# Redesigning a nanobody against an Alcaligenaceae helix-turn-helix protein

Target sequence: MAEKKKSPEKGAVAGRRTANSTPIFTGTRSPRHVRVLQALMVLRKLTREELDRVAGASNGPDVVRQLRGKGLAVPCNLLPRIDRDGRPCEVGEYSLTPADRRAIVGWLKRQMLVEAGS

Starting binder, a 118-residue nanobody: EVQLVESGGGLVQPGGSLRLSCAASGYTVSSRINGWYRQAPGKGREFVAAIMSEVVTIYADSVKGRFTISRDNSKNTVYLQMNSLRAEDTAVYYCAAIRIDSFRNTYWGQGTQVTVSS

Folding the sequences together gives this model.
Amino acid sequence: MAEKKKSPEKGAVAGRRTANSTPIFTGTRSPRHVRVLQALMVLRKLTREELDRVAGASNGPDVVRQLRGKGLAVPCNLLPRIDRDGRPCEVGEYSLTPADRRAIVGWLKRQMLVEAGS
Amino acid sequence: EVQLVESGGGLVQPGGSLRLSCAASGYTVSSRINGWYRQAPGKGREFVAAIMSEVVTIYADSVKGRFTISRDNSKNTVYLQMNSLRAEDTAVYYCAAIRIDSFRNTYWGQGTQVTVSS
């Protein structure tokens, strides 16, 4: 039943088909992923240039794609800018949602406990 | 070279308070996850608290509500405020600069003794 509006008129608001659950971050062992996550947790936002620098080389957007595949949202807002030649352009700015932060904190706590158990 | 120097330990009565300091050099505390661990005689090392940002802190259940981790970026120093101390808090406390992708990149201080005793 694809057309489901579960609200006032029998489910019309309905674009919400899935159970309301917190995304689960499956974790990572990639140093590149860890650097990006730490930077986003500390700095709140990263531009594309900052993301590439943190990830190492020109891999930033691919790192974000991989993190999204592991259960994080990592939204990117496009901000209007003027480039060095005076032309309009857009610059991506990456951040973490509150759900992303909760998922990362849960994962970090588990890692901190593992580090202690040595 | 990264160096971590803990201070502020000592002897205190149950119910008392202590503030531990960890002076860091060779890195900027805001660029890493900073943590406190402790080890009582004959026991394994135990996670106490970690800070990733001013709004992202993690505590072991046994210390939550009694201990507060913080940092002063201008002094490159991490703190652990310990209130309502109990005999079971007796341990050597270690400051750590943590890399969650590999424990081989975790830097440890030499430790400071905290003794809670009548």

The site was mostly helical. Around target L108 and M112, the binder placed framework F47 and A50, CDR2 M52 and I58, and CDR3 I98 and I100. Binder Y37 and R45 hydrogen-bonded to the target's C-terminal stretch, and binder D61 formed a salt bridge with target K109.

All complexes were modeled, and the binding outcomes are predictions drawn from them, not measurements. Substitutions always refer to the binder, which is numbered sequentially rather than by an antibody scheme. Each mutant was built on the running best, initially the starting binder.

## Mutant 1: M52S/D101W/T106N

On evaluation, M52S/D101W/T106N was predicted to bind far more weakly than the running best. Binder M52 had packed against target L108, D101 had met target P31, and T106 had grazed target E115. The mutant could not be placed reliably. Losing methionine's nonpolar reach may have hurt, but neither that nor tryptophan's bulk was tested alone.

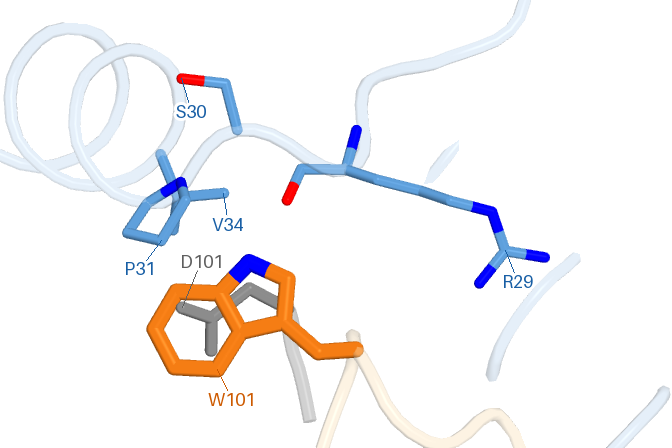
D101W near target R29, S30, P31 and V34, with the old side chain gray, the new one orange and target residues blue. In every panel, a dashed line is a polar contact in that particular model; the discussion ignores those that don't recur across predictions.

## Mutant 2: R32Q/I98W/F103H

The predicted verdict on R32Q/I98W/F103H was that binding worsened. Binder I98 had touched target M112, and tryptophan added target W107, Q111 and E115. However, binder 103 traded packing on target E115 for a brush with target R29, and the D61 salt bridge disappeared. CDR1 position 32 stayed free of steady contacts. The larger ring may have shifted the interface at a net cost.

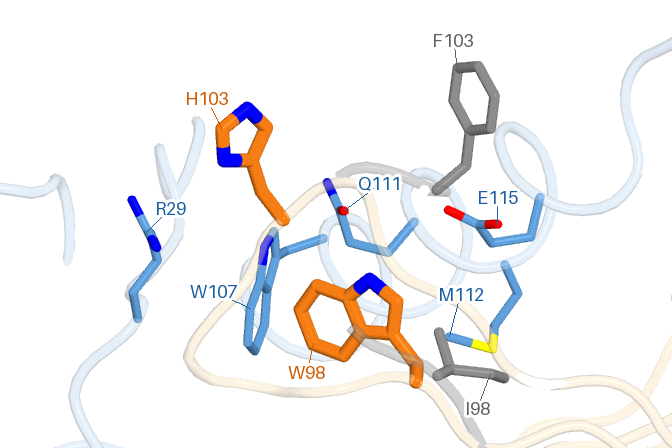
I98W/F103H near target R29, W107, M112 and E115, with the old binder laid onto the new pose.

## Mutant 3: S30Y/I33H

By the model's reckoning, S30Y/I33H was a weaker binder than the running best. In the binder's CDR1, S30 had made no lasting contact and I33 had only skimmed target L108. No dependable complex emerged. Polar histidine may suit that leucine poorly, although such sparse contacts explain little.

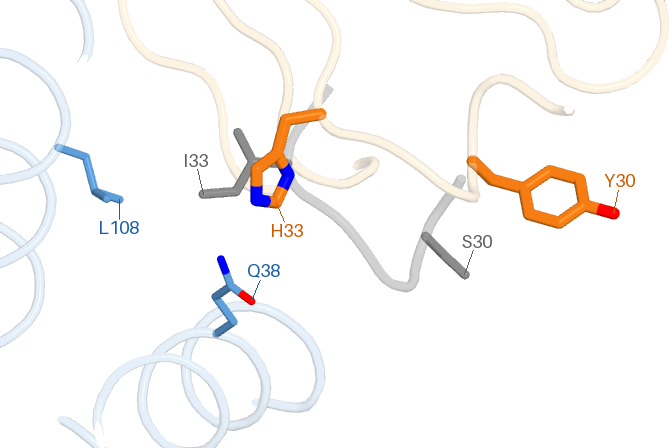
I33H/S30Y with target Q38 and L108.

## Mutant 4: S31H/I98V/D101I

With S31H/I98V/D101I, predicted affinity was essentially neither gained nor lost. Binder V98 still packed against target M112, I101 kept the contact with target P31, and position 31 remained unengaged. The aspartate's charge at binder 101 therefore appeared dispensable.

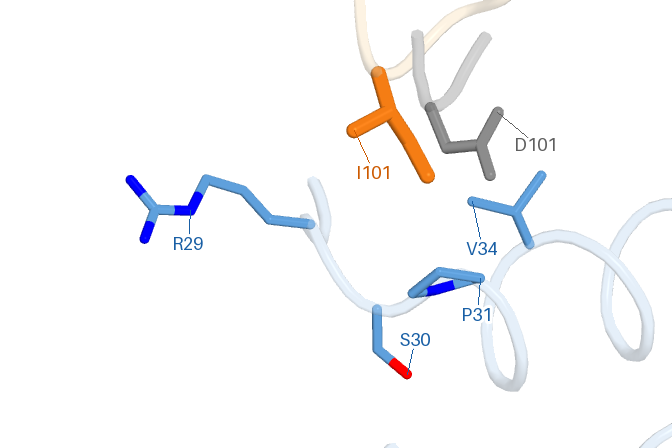
D101I beside target R29, S30, P31 and V34.

## Mutant 5: M52D/I100L/T106S

Under M52D/I100L/T106S, predicted binding was far worse, and the model settled on no credible arrangement. Binder I100 had packed against target V34, W107 and L108, and its replacement was conservative, as was T106S. M52D was the likelier culprit, because burying a carboxylate against target L108 would cost hydration without supplying a charged partner.

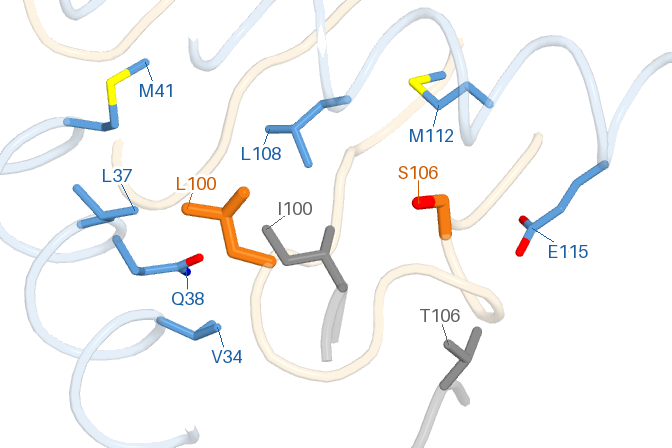
I100L/T106S with target residues including V34, L108, M112 and E115.

## Mutant 6: T57L/I100L/T106S

T57L/I100L/T106S was predicted to bind about as strongly as the running best. Binder L100 kept target L108 and exchanged target V34 and W107 for Q111. Binder S106 only grazed target E115, and CDR2 position 57 had no steady partner either way. Tolerance of the two shared substitutions strengthened the case against M52D.

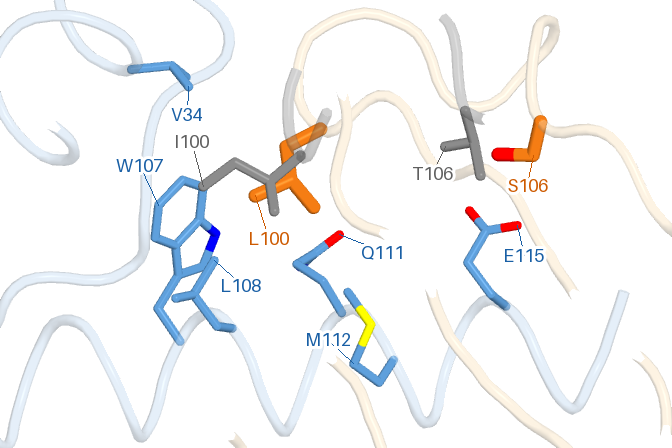
I100L/T106S near target V34, W107, L108, Q111 and E115.

## Mutant 7: I33V/I58L/D101G

For I33V/I58L/D101G, the computed verdict was roughly steady binding. Binder L58 preserved isoleucine's packing on target L108 and K109, as suits a similar nonpolar side chain, and V33 now met target M112. Binder G101 gave up target P31 for faint contacts nearby, suggesting that the proline contact was not essential.

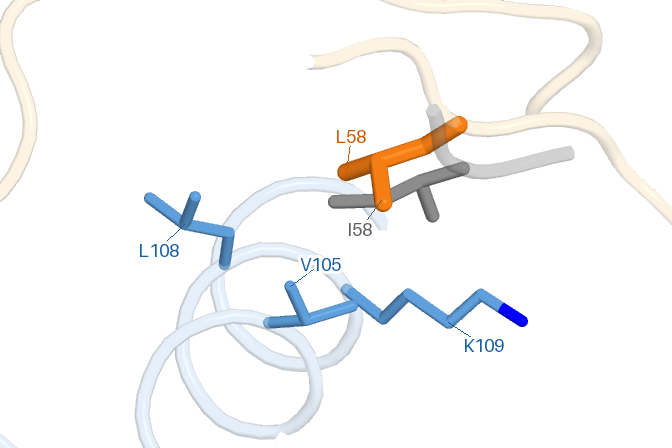
I58L beside target V105, L108 and K109.

## Mutant 8: R32K/I58R/F103Y

The model rated R32K/I58R/F103Y a weaker binder than the running best and could not position it with confidence. Two substitutions were conservative, but I58R put a positive charge where isoleucine had lain against target L108 and K109. Repulsion from that lysine was plausible, though unproven.

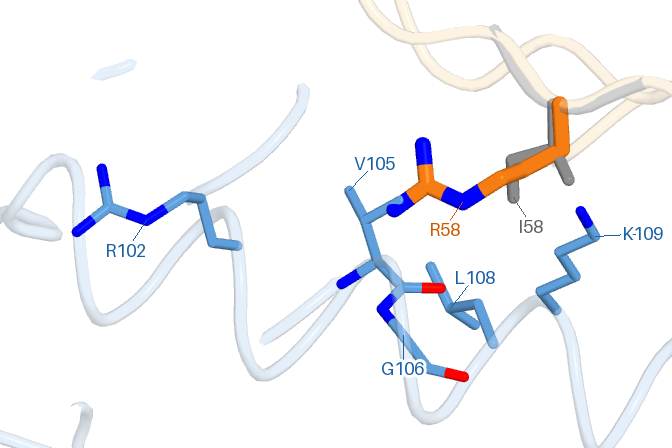
I58R near target R102, V105, L108 and K109, with the variant laid onto the earlier design's pose.

## Mutant 9: V56Y/D101S/F103L

As a result of V56Y/D101S/F103L, predicted affinity was lost. Binder V56 had packed against target M41, and the mutant's placement was uncertain. Since binder 101 had accepted both isoleucine and glycine, crowding by tyrosine at 56 or the change at 103 seemed the likelier cause.

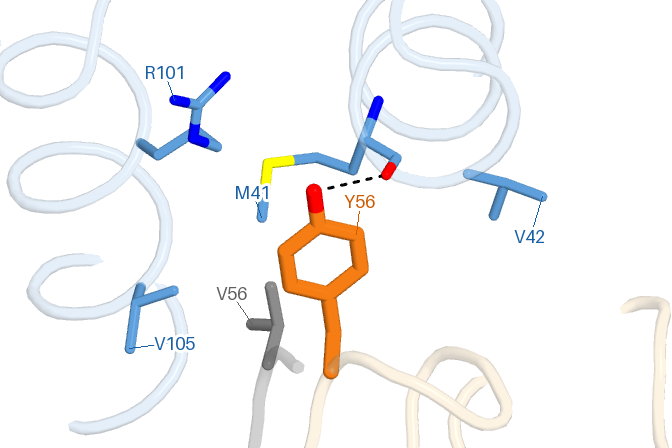
V56Y with target M41, V42, R101 and V105.

## Mutant 10: M52F/I100L/T106S

Under M52F/I100L/T106S, modeled binding was largely unaffected. Binder F52 kept target L108 and added target L37 and Q38. Binder L100 packed on target W107 and Q111, while S106 hydrogen-bonded to target E115. This mutant differed from mutant 5 only at binder 52, where a nonpolar ring was thus far better tolerated than aspartate.

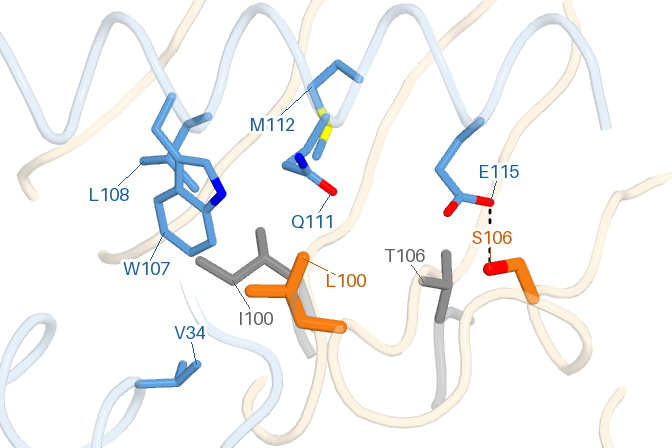
I100L/T106S among target residues including W107, L108, Q111 and E115.

## Mutant 11: I58D/D101W/F103R

Once evaluated, I58D/D101W/F103R was expected to bind far more weakly than the running best. No trustworthy complex was obtained. Aspartate at binder 58 might have paired with target K109, but it removed nonpolar cover from target L108. D101W, shared with mutant 1, was also suspect, and F103R could not be excluded.

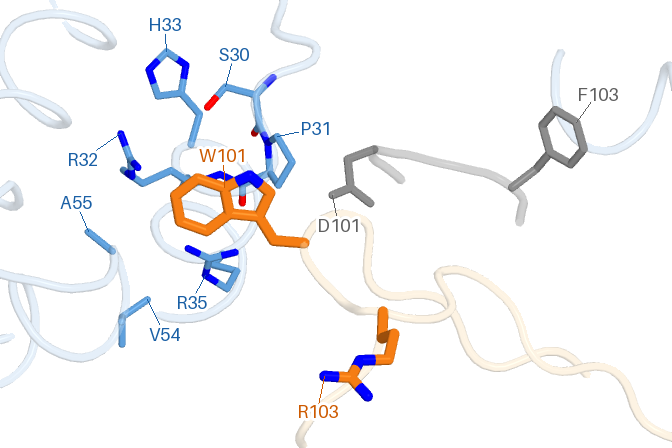
D101W/F103R near target P31, R32, H33 and R35, with the variant laid onto the earlier design's pose.

## Mutant 12: I98V/F103P

The modeled verdict on I98V/F103P was little change in binding. Binder V98 packed against target M112 and E115, whereas P103 only brushed target R29 and E115. The aromatic ring at binder 103 apparently was not required.

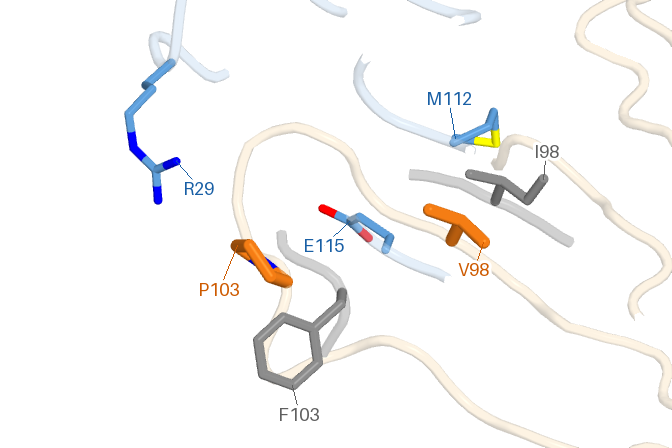
I98V/F103P with target R29, M112 and E115.

## Mutant 13: S102R/F103S/T106S

By the model's estimate, S102R/F103S/T106S was a stronger binder and became the running best. Binder S106 hydrogen-bonded to target E115, which threonine had merely grazed. Binder 103 lost its packing on that glutamate, and 102 had no steady contact before or after. A hydroxyl suits a carboxylate, but mutants 6 and 10 had carried T106S without gain, so the neighboring substitutions may have contributed.

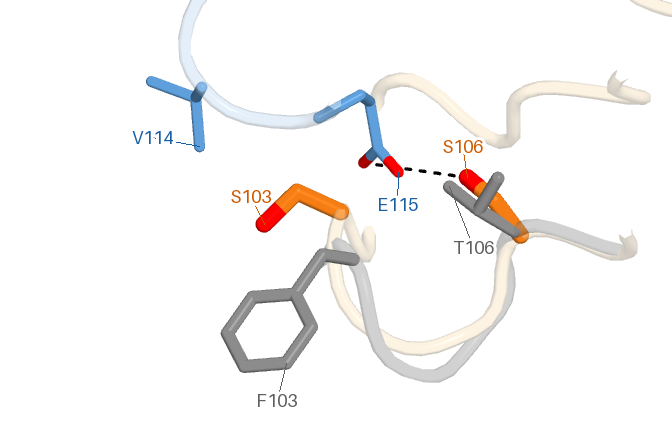
F103S/T106S near target V114 and E115, with the old binder laid onto the new pose.

## Mutant 14: I58F/I100L/S103P

With I58F/I100L/S103P, predicted affinity was gained, and all three were carried forward. Binder F58 retained target L108 and K109 and extended to target V105 and M112. Binder L100 added target L108 to V34, W107 and Q111, while P103 picked up target R29.

Elsewhere, binder R104 gained packing on target V114 and a backbone hydrogen bond to target E115, although binder I98 left target M112. Broader coverage of the nonpolar helix face by phenylalanine was a plausible benefit, but no substitution was isolated.

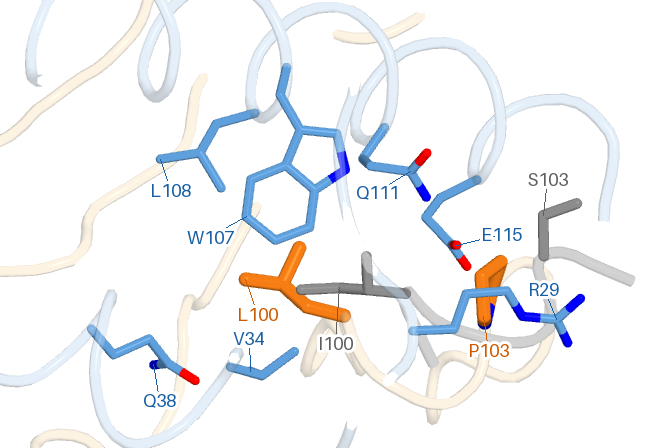
I100L/S103P with target residues including R29, V34, W107, L108 and Q111.

## Mutant 15: M52F/F58M/S106V

Under M52F/F58M/S106V, computed binding was far worse. Binder M52 had by now spanned target Q38, M41, V42 and L108, but phenylalanine kept only L108. Binder M58 lost target V105 and M112. Valine, lacking a hydroxyl, only packed against target E115, and the backbone bonds from binder 104 and 106 also vanished. M52F had been tolerated earlier, so the other substitutions or the altered context probably mattered.

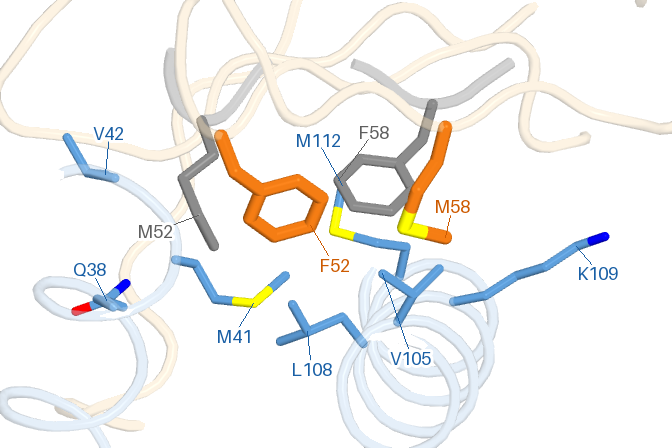
M52F/F58M with target residues including Q38, M41, V42, V105, L108 and M112.

## Mutant 16: V55D/T57L

V55D/T57L was predicted to bind more strongly and replaced the running best. Neither CDR2 position touched the target steadily before or after, and binder W108 lost its packing on target E115. The contacts did not explain the gain. An effect on loop shape or overall charge was possible.

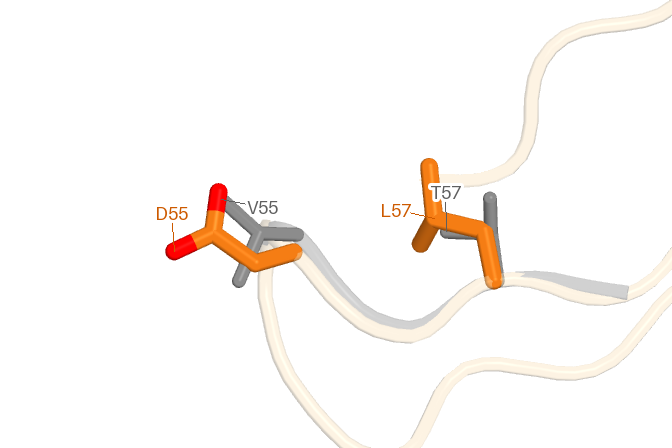
V55D/T57L, with no target residue close enough to be drawn.

## Mutant 17: L100W/D101V/R104K

The predicted verdict on L100W/D101V/R104K was that binding worsened greatly. Binder W100 reached additional target residues L37, Q38 and I104, and V101 moved from target P31 to V34. Yet binder K104 lost arginine's contacts with target V114, E115 and S118, and backbone hydrogen bonds involving binder R45 and S106 disappeared. Tryptophan may have displaced CDR3, or lysine may have failed to anchor it.

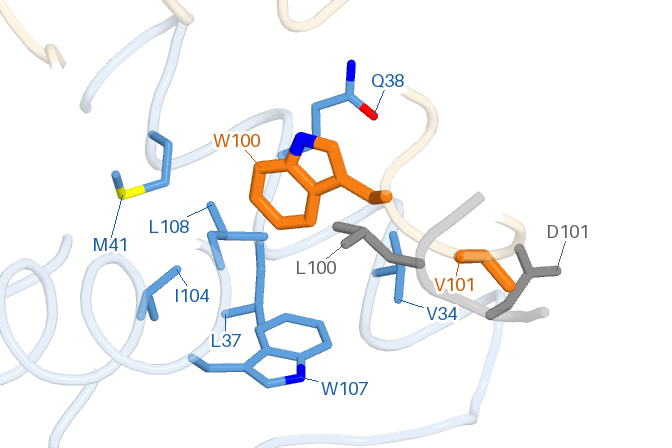
L100W/D101V near target V34, L37, Q38, I104, W107 and L108.

## The resulting design

Mutant 16 was the overall best, with a confidently modeled interface and far stronger predicted binding than the start. It carried V55D, T57L, I58F, I100L, S102R, F103P and T106S.

Final sequence: EVQLVESGGGLVQPGGSLRLSCAASGYTVSSRINGWYRQAPGKGREFVAAIMSEDVLFYADSVKGRFTISRDNSKNTVYLQMNSLRAEDTAVYYCAAIRLDRPRNSYWGQGTQVTVSS

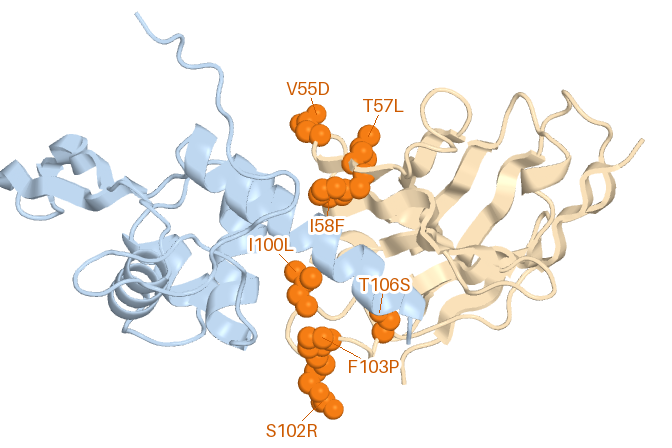
The whole final complex, with the target pale blue, the binder pale orange and side chains that differ from the start as orange spheres.

## What this target wants

The predictions favored nonpolar cover for target L108 and M112. Binder F47 and A50 met the methionine, F58 spanned both residues, M52 bridged toward target M41 and V42, and L100 reached target V34 and W107.

They also favored hydrogen bonds to the target's C-terminal stretch. Binder Y37 and R45 held its backbone, while R104 and a small hydroxyl side chain at 106 engaged target E115. Binder 101 and 103 were more permissive, with proline at 103 resting against target R29.

The modeled outcomes argued against aspartate at binder 52 and, less directly, against serine there, either charge at 58, valine at 106, lysine at 104, and tryptophan at 98, 100 or 101. These cautions came from combined substitutions. Extra contacts from a large side chain did not improve predicted binding when established interactions were lost alongside them.